User: What chemical problem does an antibody face on the FeoA-like domain-containing protein from Aeropyrum sp., a ferrous iron transport protein?

Target: MGRYGLTIMPLSVARAGSVNVTIREVKVDDELKFRLYYMGLFPGASIRIIRNDGFSPVIVEVQESLIAISRDTADSILVEVEEMW

Starting Fv: VH: EVKLEESGGGLVQPGGSMKLSCAASGFPFSNSSMDWVRQSPEKGLEWVAEIRPKSRNYATNYAESVKGRFTISRDDSRSVVYLQMNNLKPEDTGIYYCTGSSFLYWGQGTTLTVSS VL: DIVLTQSPASLAVSLGQRATISCRASESLLYDDVNYLNWFQQKAGQPPKFLIYAASFLYSGVPARFSGSGSGTDFSLIIHPVEEDDTAVYFCQQTLFGPVTFGGGTKLEIK

In silico complex, binder last:
Amino acid sequence: MGRYGLTIMPLSVARAGSVNVTIREVKVDDELKFRLYYMGLFPGASIRIIRNDGFSPVIVEVQESLIAISRDTADSILVEVEEMW
Amino acid sequence: EVKLEESGGGLVQPGGSMKLSCAASGFPFSNSSMDWVRQSPEKGLEWVAEIRPKSRNYATNYAESVKGRFTISRDDSRSVVYLQMNNLKPEDTGIYYCTGSSFLYWGQGTTLTVSS
Amino acid sequence: DIVLTQSPASLAVSLGQRATISCRASESLLYDDVNYLNWFQQKAGQPPKFLIYAASFLYSGVPARFSGSGSGTDFSLIIHPVEEDDTAVYFCQQTLFGPVTFGGGTKLEIK
């Protein structure tokens, strides 16, 4: 089994327990983008994925706050994930 | 607007040395891994080196073909990544691209020619 | 190292038609339901440009006529309808196993 390096994926497919998750791009309409940025979900921000079951909203933690992100919105947020074992 | 601009390429004899620079702007450079990728007609696109951000202790990784000869480094205060290349070989000839944020952003490249 | 074999090496497609470019990996690129396979477009004299990530997701600003499909070891880039601006070399890339590797490229020309 190979070791994972840094890679890019939509937030919607990033699993809970991924060690290091950094937001790289947020590609939603400007109104929603502003709300996400205000909550701390902006390019360069570190987040932790709390729950992603593949069907429900993705639950992330940023700066000690929990935020639920719809599947459609999570598809439009590009994250960098580093896996460590 | 993301910009990556490489410089420092040129003609060098086998066994020589060269240092490439890449100036970055328009994205959170100090939180991003940075890579060098080279391109030649013989080998196509070939990953060369990576340097991780400070939060990962600036960890580095190298392609086997360049280990021990090349050193990647960065200066976060200047938003610049470097590639020091020593003991150059003809097979190192190619266009060297600086790329960032897991290959999202690429510079225009700088050409290295290693020839007698 | 993971080998990515692209086919064909080159193709010529009439304006408005469908272009299909194949990438086959020497090992499965599917891990935890994600395919670690990206596509890049490189026009003459330019750097590669990010096109598709995770096999099927379009990068921002990429026209909807581009699509990606496949899983595991077999992947395709599809351009439909082909436009003159699509003249380029297309590369696949895997990021699951170190070192990161690229396919040999497929040159697309518009007849």

Reply: It has to cover exposed hydrophobic side chains while satisfying nearby charges of both signs. The target's strands present I8, M9, P10 and L78 alongside acidic E25, E80 and E82 and basic R24, with R15 on a loop. Numbering is sequential along each chain, and antibody residues are marked VH or VL. All structures and outcomes here are computed, not measured.

User: Characterise the binding outcome of VH S33->E with VH L104->F.

Reply: Predicted binding is severely impaired, and the mutant has no reliable docked structure. VH S33 originally grazes target L6 and E80, while VH L104, in CDR-H3, rests against target E25 and L78. Glutamate might repel E80 and phenylalanine might crowd its site, but the two effects cannot be separated.

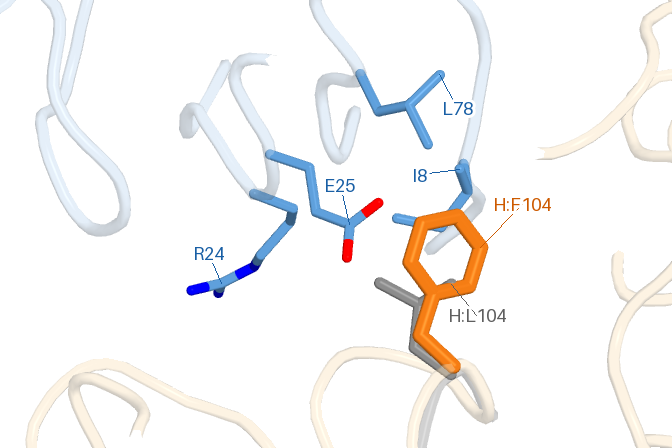
VH L104->F near target I8, R24, E25 and L78, with the old side chain gray, the new one orange and target residues blue. Here and below, any dashes link polar atoms that lie close in one sampled model; the text follows the consensus of the predictions, so the two can differ.

User: Should I prioritize VL Y53->F with VL T95->S?

Reply: There is no particular reason to, as predicted binding is about unchanged. At framework position VL 53, phenylalanine covers target I8, M9, P10 and L78 just as tyrosine does, suggesting that the ring matters more than its hydroxyl. Serine keeps threonine's hydrogen bond to target T7, though VH L104 loses contact with L78.

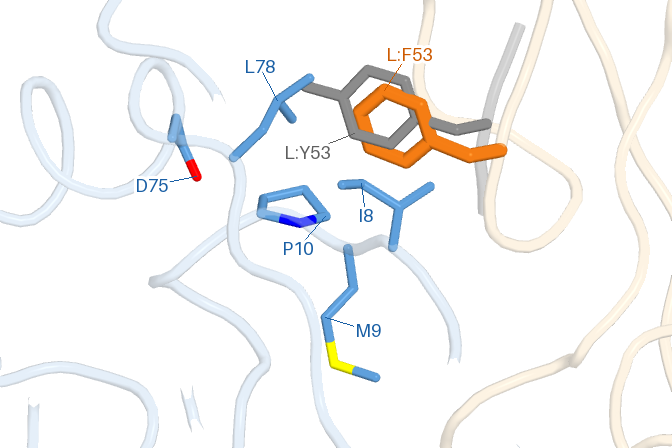
VL Y53->F beside target I8, M9, P10, D75 and L78.

User: Can I order VH R56->K with VH S101->T without worrying about losing binding?

Reply: Yes, binding is expected to hold steady. In CDR-H2, arginine hydrogen-bonds to target N20 and forms a salt bridge with E82, whereas lysine only brushes them. VH T101 meets target R24 more fully than serine does. Either that compensates, or the arginine's bonds contribute little.

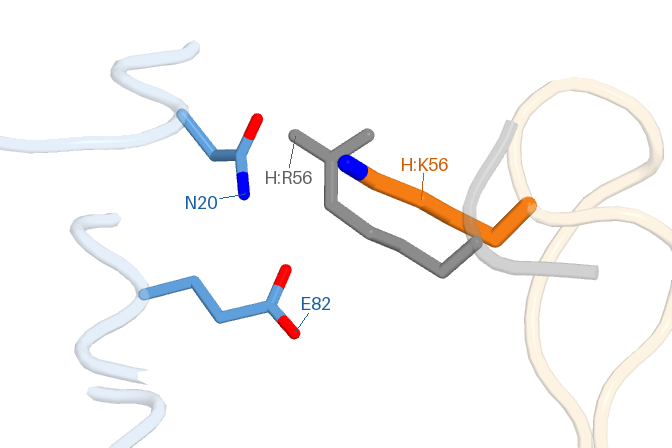
VH R56->K beside target N20 and E82.

User: Does the mutant with VH N31->Y, VH R56->L and VL F97->L gain or lose affinity against the best design so far?

Reply: It loses a great deal of predicted affinity, and its placement is uncertain. VH N31 normally hydrogen-bonds to target R24 and the backbone of G44, which a bulky tyrosine could disturb. Leucine cannot reproduce the VH R56 salt bridge, and VL F97 has only faint contact with target G2 and R3 to lose. No single substitution can be blamed.

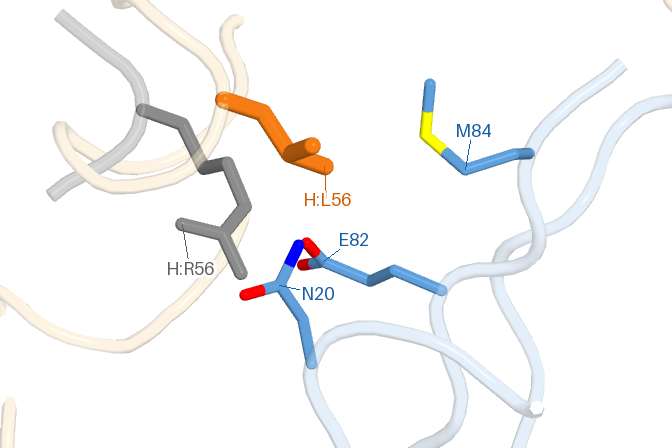
VH R56->L near target N20, E82 and M84.

User: Is binding worse or better with VL Y53->D and VL L96->P?

Reply: Much worse in the prediction, with no trustworthy binding mode. Aspartate puts a charge where a ring covers the target's hydrophobic patch, which is probably costly. VL L96 only skims target R3 and Y4, but proline could also distort CDR-L3.

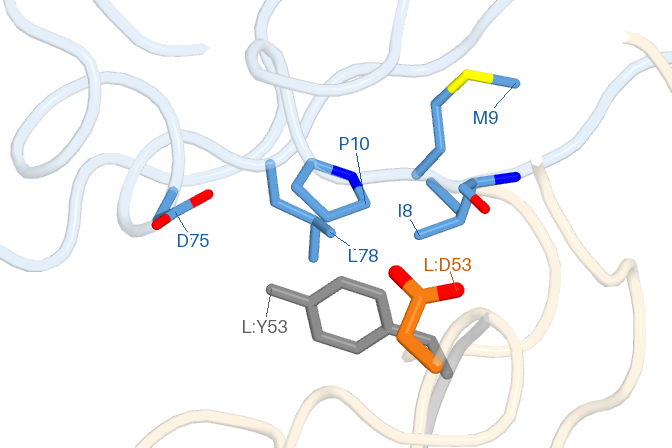
VL Y53->D, with the mutant laid onto the earlier design's pose, near target I8, M9, P10, D75 and L78.

User: Rate VH L104->V with VL F97->K as positive, negative or null for affinity.

Reply: Strongly negative, by prediction, and the complex is poorly defined. Valine may be too short to reach target E25 and L78 as leucine does, while lysine brings a positive charge near target R3. Either could be responsible.

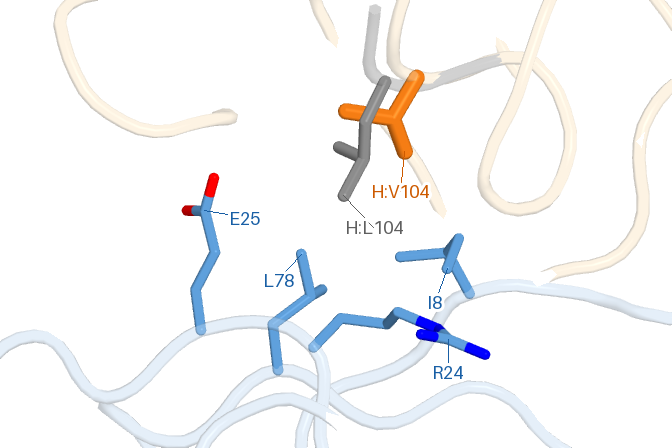
VH L104->V near target I8, R24, E25 and L78.

User: How would you characterise binding with VL V34->I?

Reply: Predicted binding is impaired. Valine, in CDR-L1, sits against target V13, but the isoleucine mutant cannot be placed dependably. The contacts do not explain why such a small addition hurts.

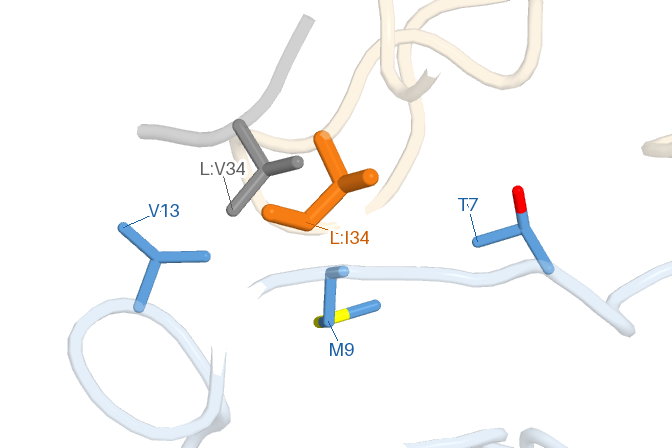
VL V34->I near target T7, M9 and V13.

User: Does VL Y36->K with VL F97->Y deserve priority?

Reply: Yes, predicted binding rises, making this the best design so far. VL K36 keeps tyrosine's contact with target T7 but gives up M9, and VL Y97 lightly contacts target Y4 as well as G2 and R3. Elsewhere, VH L104 reaches target R24 and VL Y31 reaches E83, although VL D32 now lies near that like charge. Lysine may suit this acidic neighbourhood, but the gain belongs to the pair, and both carry forward.

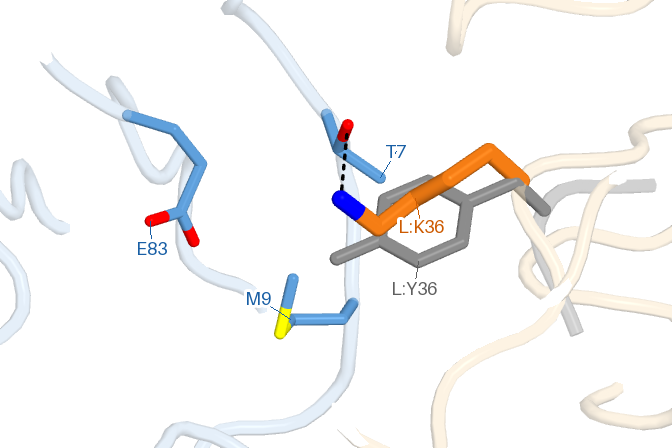
VL Y36->K beside target T7, M9 and E83.

User: Can I order VH R52->K, VL V34->L and VL S60->T together without losing binding?

Reply: No, predicted binding drops. In the best design so far, VH R52 bridges to target E82, hydrogen-bonds to the Y4 backbone and leans on L6; lysine retains only a slight touch of L6. VL L34 preserves contact with target M9 and V13, and VL T60 with K27. That makes the lost arginine the likeliest cause, though VH R56 and VH L104 also shed contact.

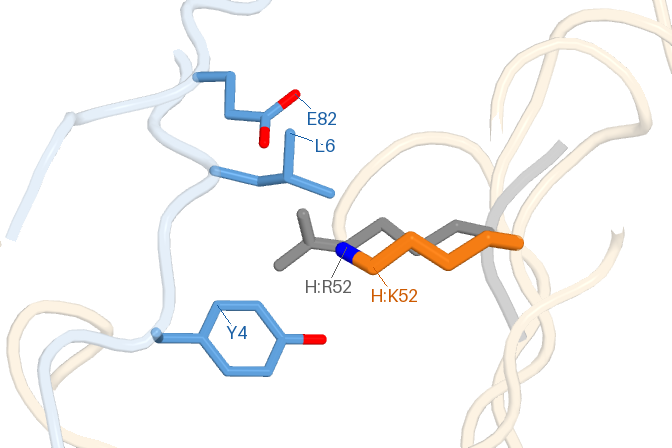
VH R52->K beside target Y4, L6 and E82.

User: Explain whether VL D32->N with VL K36->Y gains or loses affinity.

Reply: Neither; modelled affinity is roughly conserved. Asparagine stays against target R15, giving up the salt bridge but removing the like charge near E83. The restored tyrosine contacts target T7 and E83, while VH R52 loses its bond to the Y4 backbone. Gains and losses may cancel, and neither substitution is kept from this mutant.

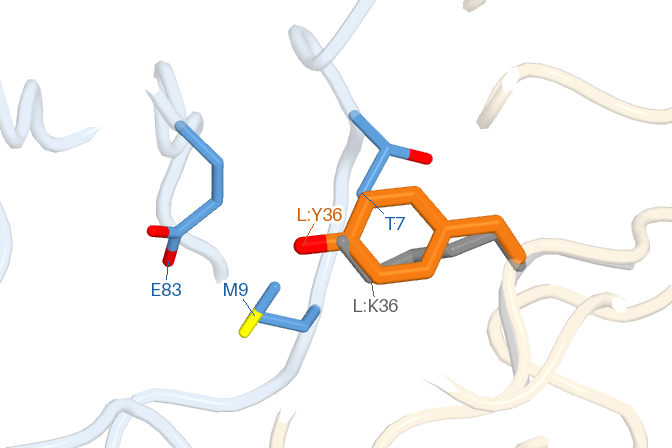
VL K36->Y beside target T7, M9 and E83.

User: Is binding worse or better with VL D32->Q, VL S60->R and VL Y97->I?

Reply: Far worse, as modelled, and the antibody docks differently. VL Q32 leaves target R15 and, like VL I97, finds no stable partner. VL R60 trades serine's contact with target K27 for a salt bridge to E80. That bridge belongs to a different arrangement, so it says little about improving the original site.

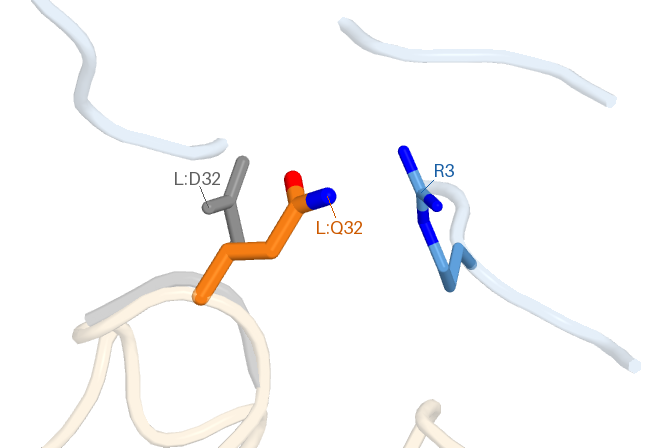
VL D32->Q, with the old binder laid onto the new pose and target R3 drawn.

User: How does VL D32->Q with VL T95->I rate for affinity?

Reply: Negative, according to the prediction. Glutamine loses the salt bridge and only grazes target R15 and E83. Isoleucine settles against target T7, where threonine has light contact along Y4 to T7. VL V34 also loses target V13, and VL G98 loses a backbone hydrogen bond to target G2, so the cost may be spread over both loops.

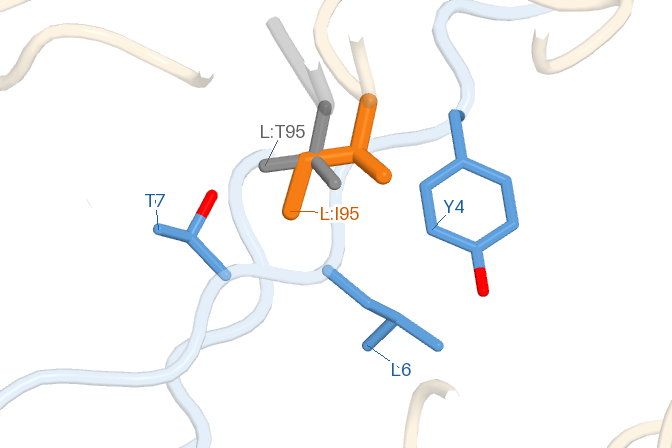
VL T95->I beside target Y4, L6 and T7.

User: Characterise the binding outcome of VH S101->L.

Reply: Computed binding is weaker. Serine sits lightly by target I8, R24 and E80, whereas leucine presses against R24. Meanwhile VH L104 loses R24, VH P28 loses target G44, and the VL G98 backbone bond disappears. Since the mutant with threonine here holds steady, leucine is plausibly too large and shifts its neighbours.

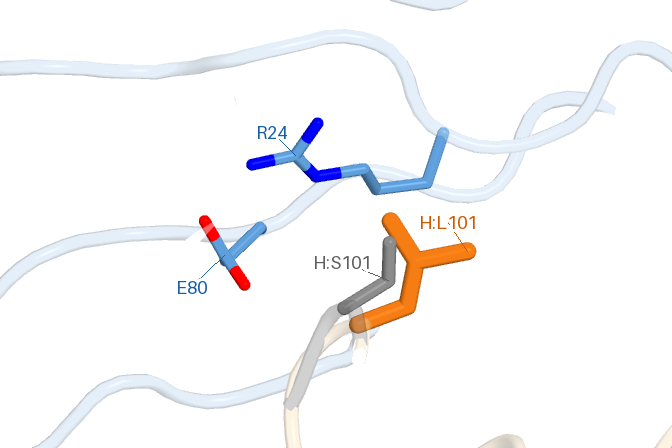
VH S101->L beside target R24 and E80.

User: Should I prioritize VL D32->N alone?

Reply: Yes, binding is predicted to improve, and this becomes the best design so far. Aspartate attracts target R15 but sits near E83; neutral asparagine hydrogen-bonds to both. VL K36 also gains contact with E83, though VH R56 loses some with E82. Relief of repulsion probably outweighs the lost salt bridge. The same substitution brings no gain alongside VL K36->Y, which argues for keeping the lysine.

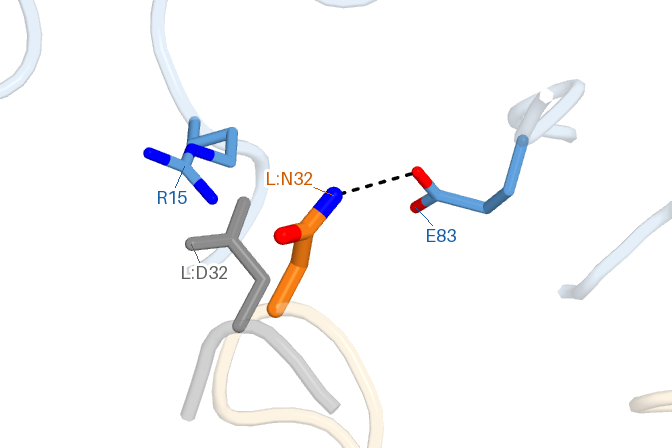
VL D32->N beside target R15 and E83.

User: Can I order VL Y53->W without risking binding?

Reply: No, predicted binding falls sharply. Tryptophan keeps target M9, P10 and L78 but loses I8. VL N32 loses its bond to E83, and VH R56 and VH L104 lose N20 and R24. New contacts, including hydrogen bonds from VH N31 to target R24 and VL K36 to T7, do not compensate. The site seems sized for a single ring.

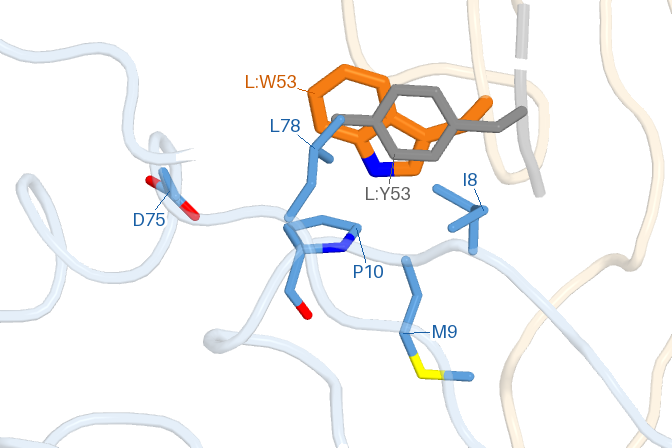
VL Y53->W beside target I8, M9, P10, D75 and L78.

User: Does VL Y31->R with VL Y59->W gain or lose affinity?

Reply: It loses predicted affinity. VL Y31 lies against target E83 and W85 and hydrogen-bonds to the M84 backbone; arginine keeps only W85. In CDR-L2, tryptophan still covers target E25 and L78 but lacks tyrosine's hydrogen bond to E25. Both substitutions remove a hydroxyl that appears useful, so either may contribute.

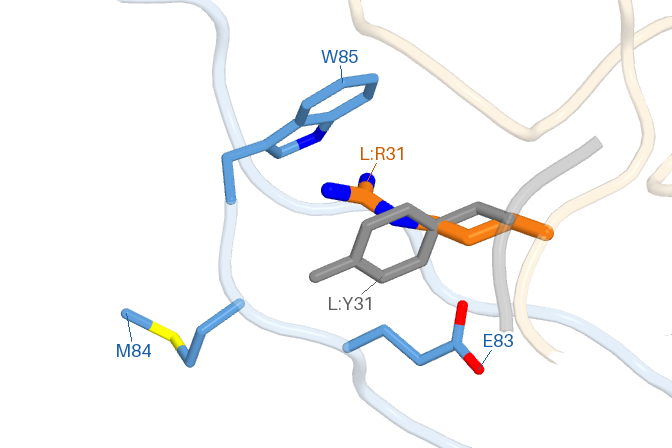
VL Y31->R beside target E83, M84 and W85.

User: Is binding worse or better with VH S33->K, VH L104->F and VL F57->L?

Reply: Much worse in the model, with no convincing complex. Lysine replaces a small serine near target L6, R24 and E80, and VL 57 loses the ring resting on target P10. VH L104 fits among target I8, R24 and L78. Every mutant replacing it fares badly, though each carries other substitutions.

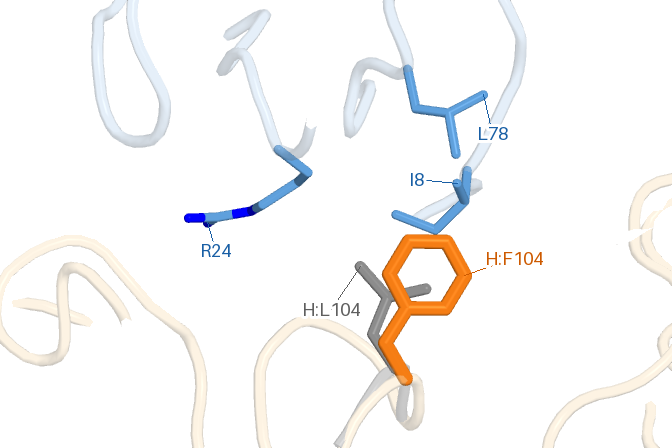
VH L104->F near target I8, R24 and L78.

User: Rate VH S33->T, VL F57->Y and VL Y97->D together for affinity.

Reply: Positive in the prediction, and all three carry forward. VH T33 turns serine's glancing contact with target L6 into a firmer one, and VL Y57 keeps a ring on P10. VL D97 retains tyrosine's contact with target W85 and adds a salt bridge to R3, while VL F50 gains target I8. The charge pairing is a plausible contributor, but no substitution is isolated.

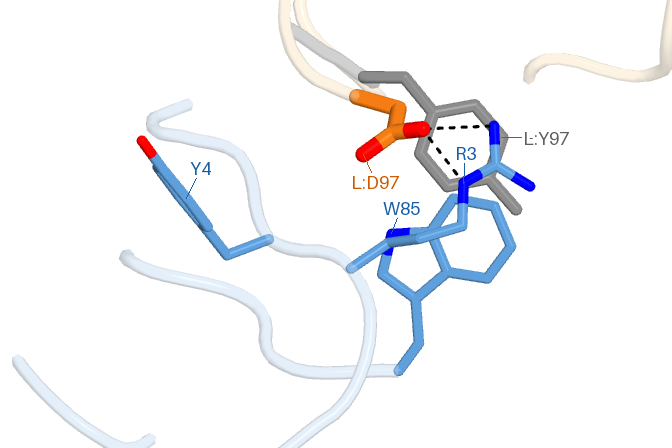
VL Y97->D beside target R3, Y4 and W85.

User: Which design is best overall?

Reply: That last mutant, which is predicted to bind far better than the start and has a confidently modelled interface. Relative to the start, it carries VH S33->T, VL D32->N, VL Y36->K, VL F57->Y and VL F97->D.

Final Fv: VH: EVKLEESGGGLVQPGGSMKLSCAASGFPFSNSTMDWVRQSPEKGLEWVAEIRPKSRNYATNYAESVKGRFTISRDDSRSVVYLQMNNLKPEDTGIYYCTGSSFLYWGQGTTLTVSS VL: DIVLTQSPASLAVSLGQRATISCRASESLLYNDVNKLNWFQQKAGQPPKFLIYAASYLYSGVPARFSGSGSGTDFSLIIHPVEEDDTAVYFCQQTLDGPVTFGGGTKLEIK

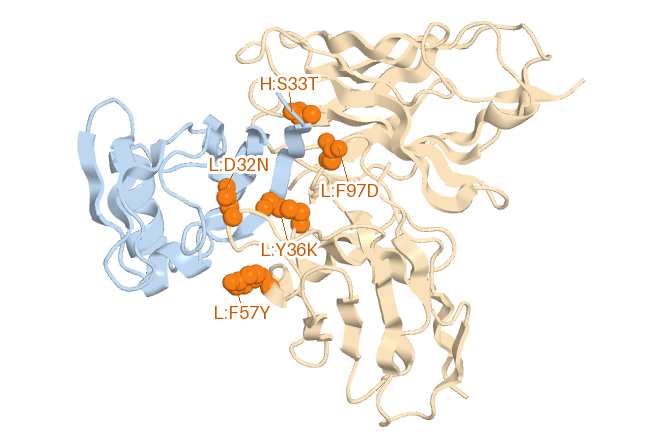
The whole final complex, with the target pale blue, the binder pale orange and side chains that differ from the start as orange spheres.

User: What does this target want from a binder?

Reply: The predictions favor closely fitted cover for the target's I8, M9, P10 and L78: tyrosine or phenylalanine at VL 53, leucine at VH 104 and an aromatic ring at VL 57.

Around that patch, they favor matching the local charges. VH R52 pairs with target E82, VL K36 with E83, VL D33 with R15 and VL D97 with R3, while neutral asparagine suits VL 32, between target R15 and E83. The favored design also keeps hydrogen bonds from VL Y31 to the target's M84 backbone, VL Y59 and VH Y105 to E25, VH S102 to E80, and VH N31 and VH S32 to R24.

The clearest things to avoid are larger side chains that lower predicted binding on their own: tryptophan at VL 53, isoleucine at VL 34 and leucine at VH 101. Charges at VH 33 or VL 53, glutamine at VL 32 and replacements for VH R52 or VH L104 also look unfavorable, though that evidence comes only from combined substitutions.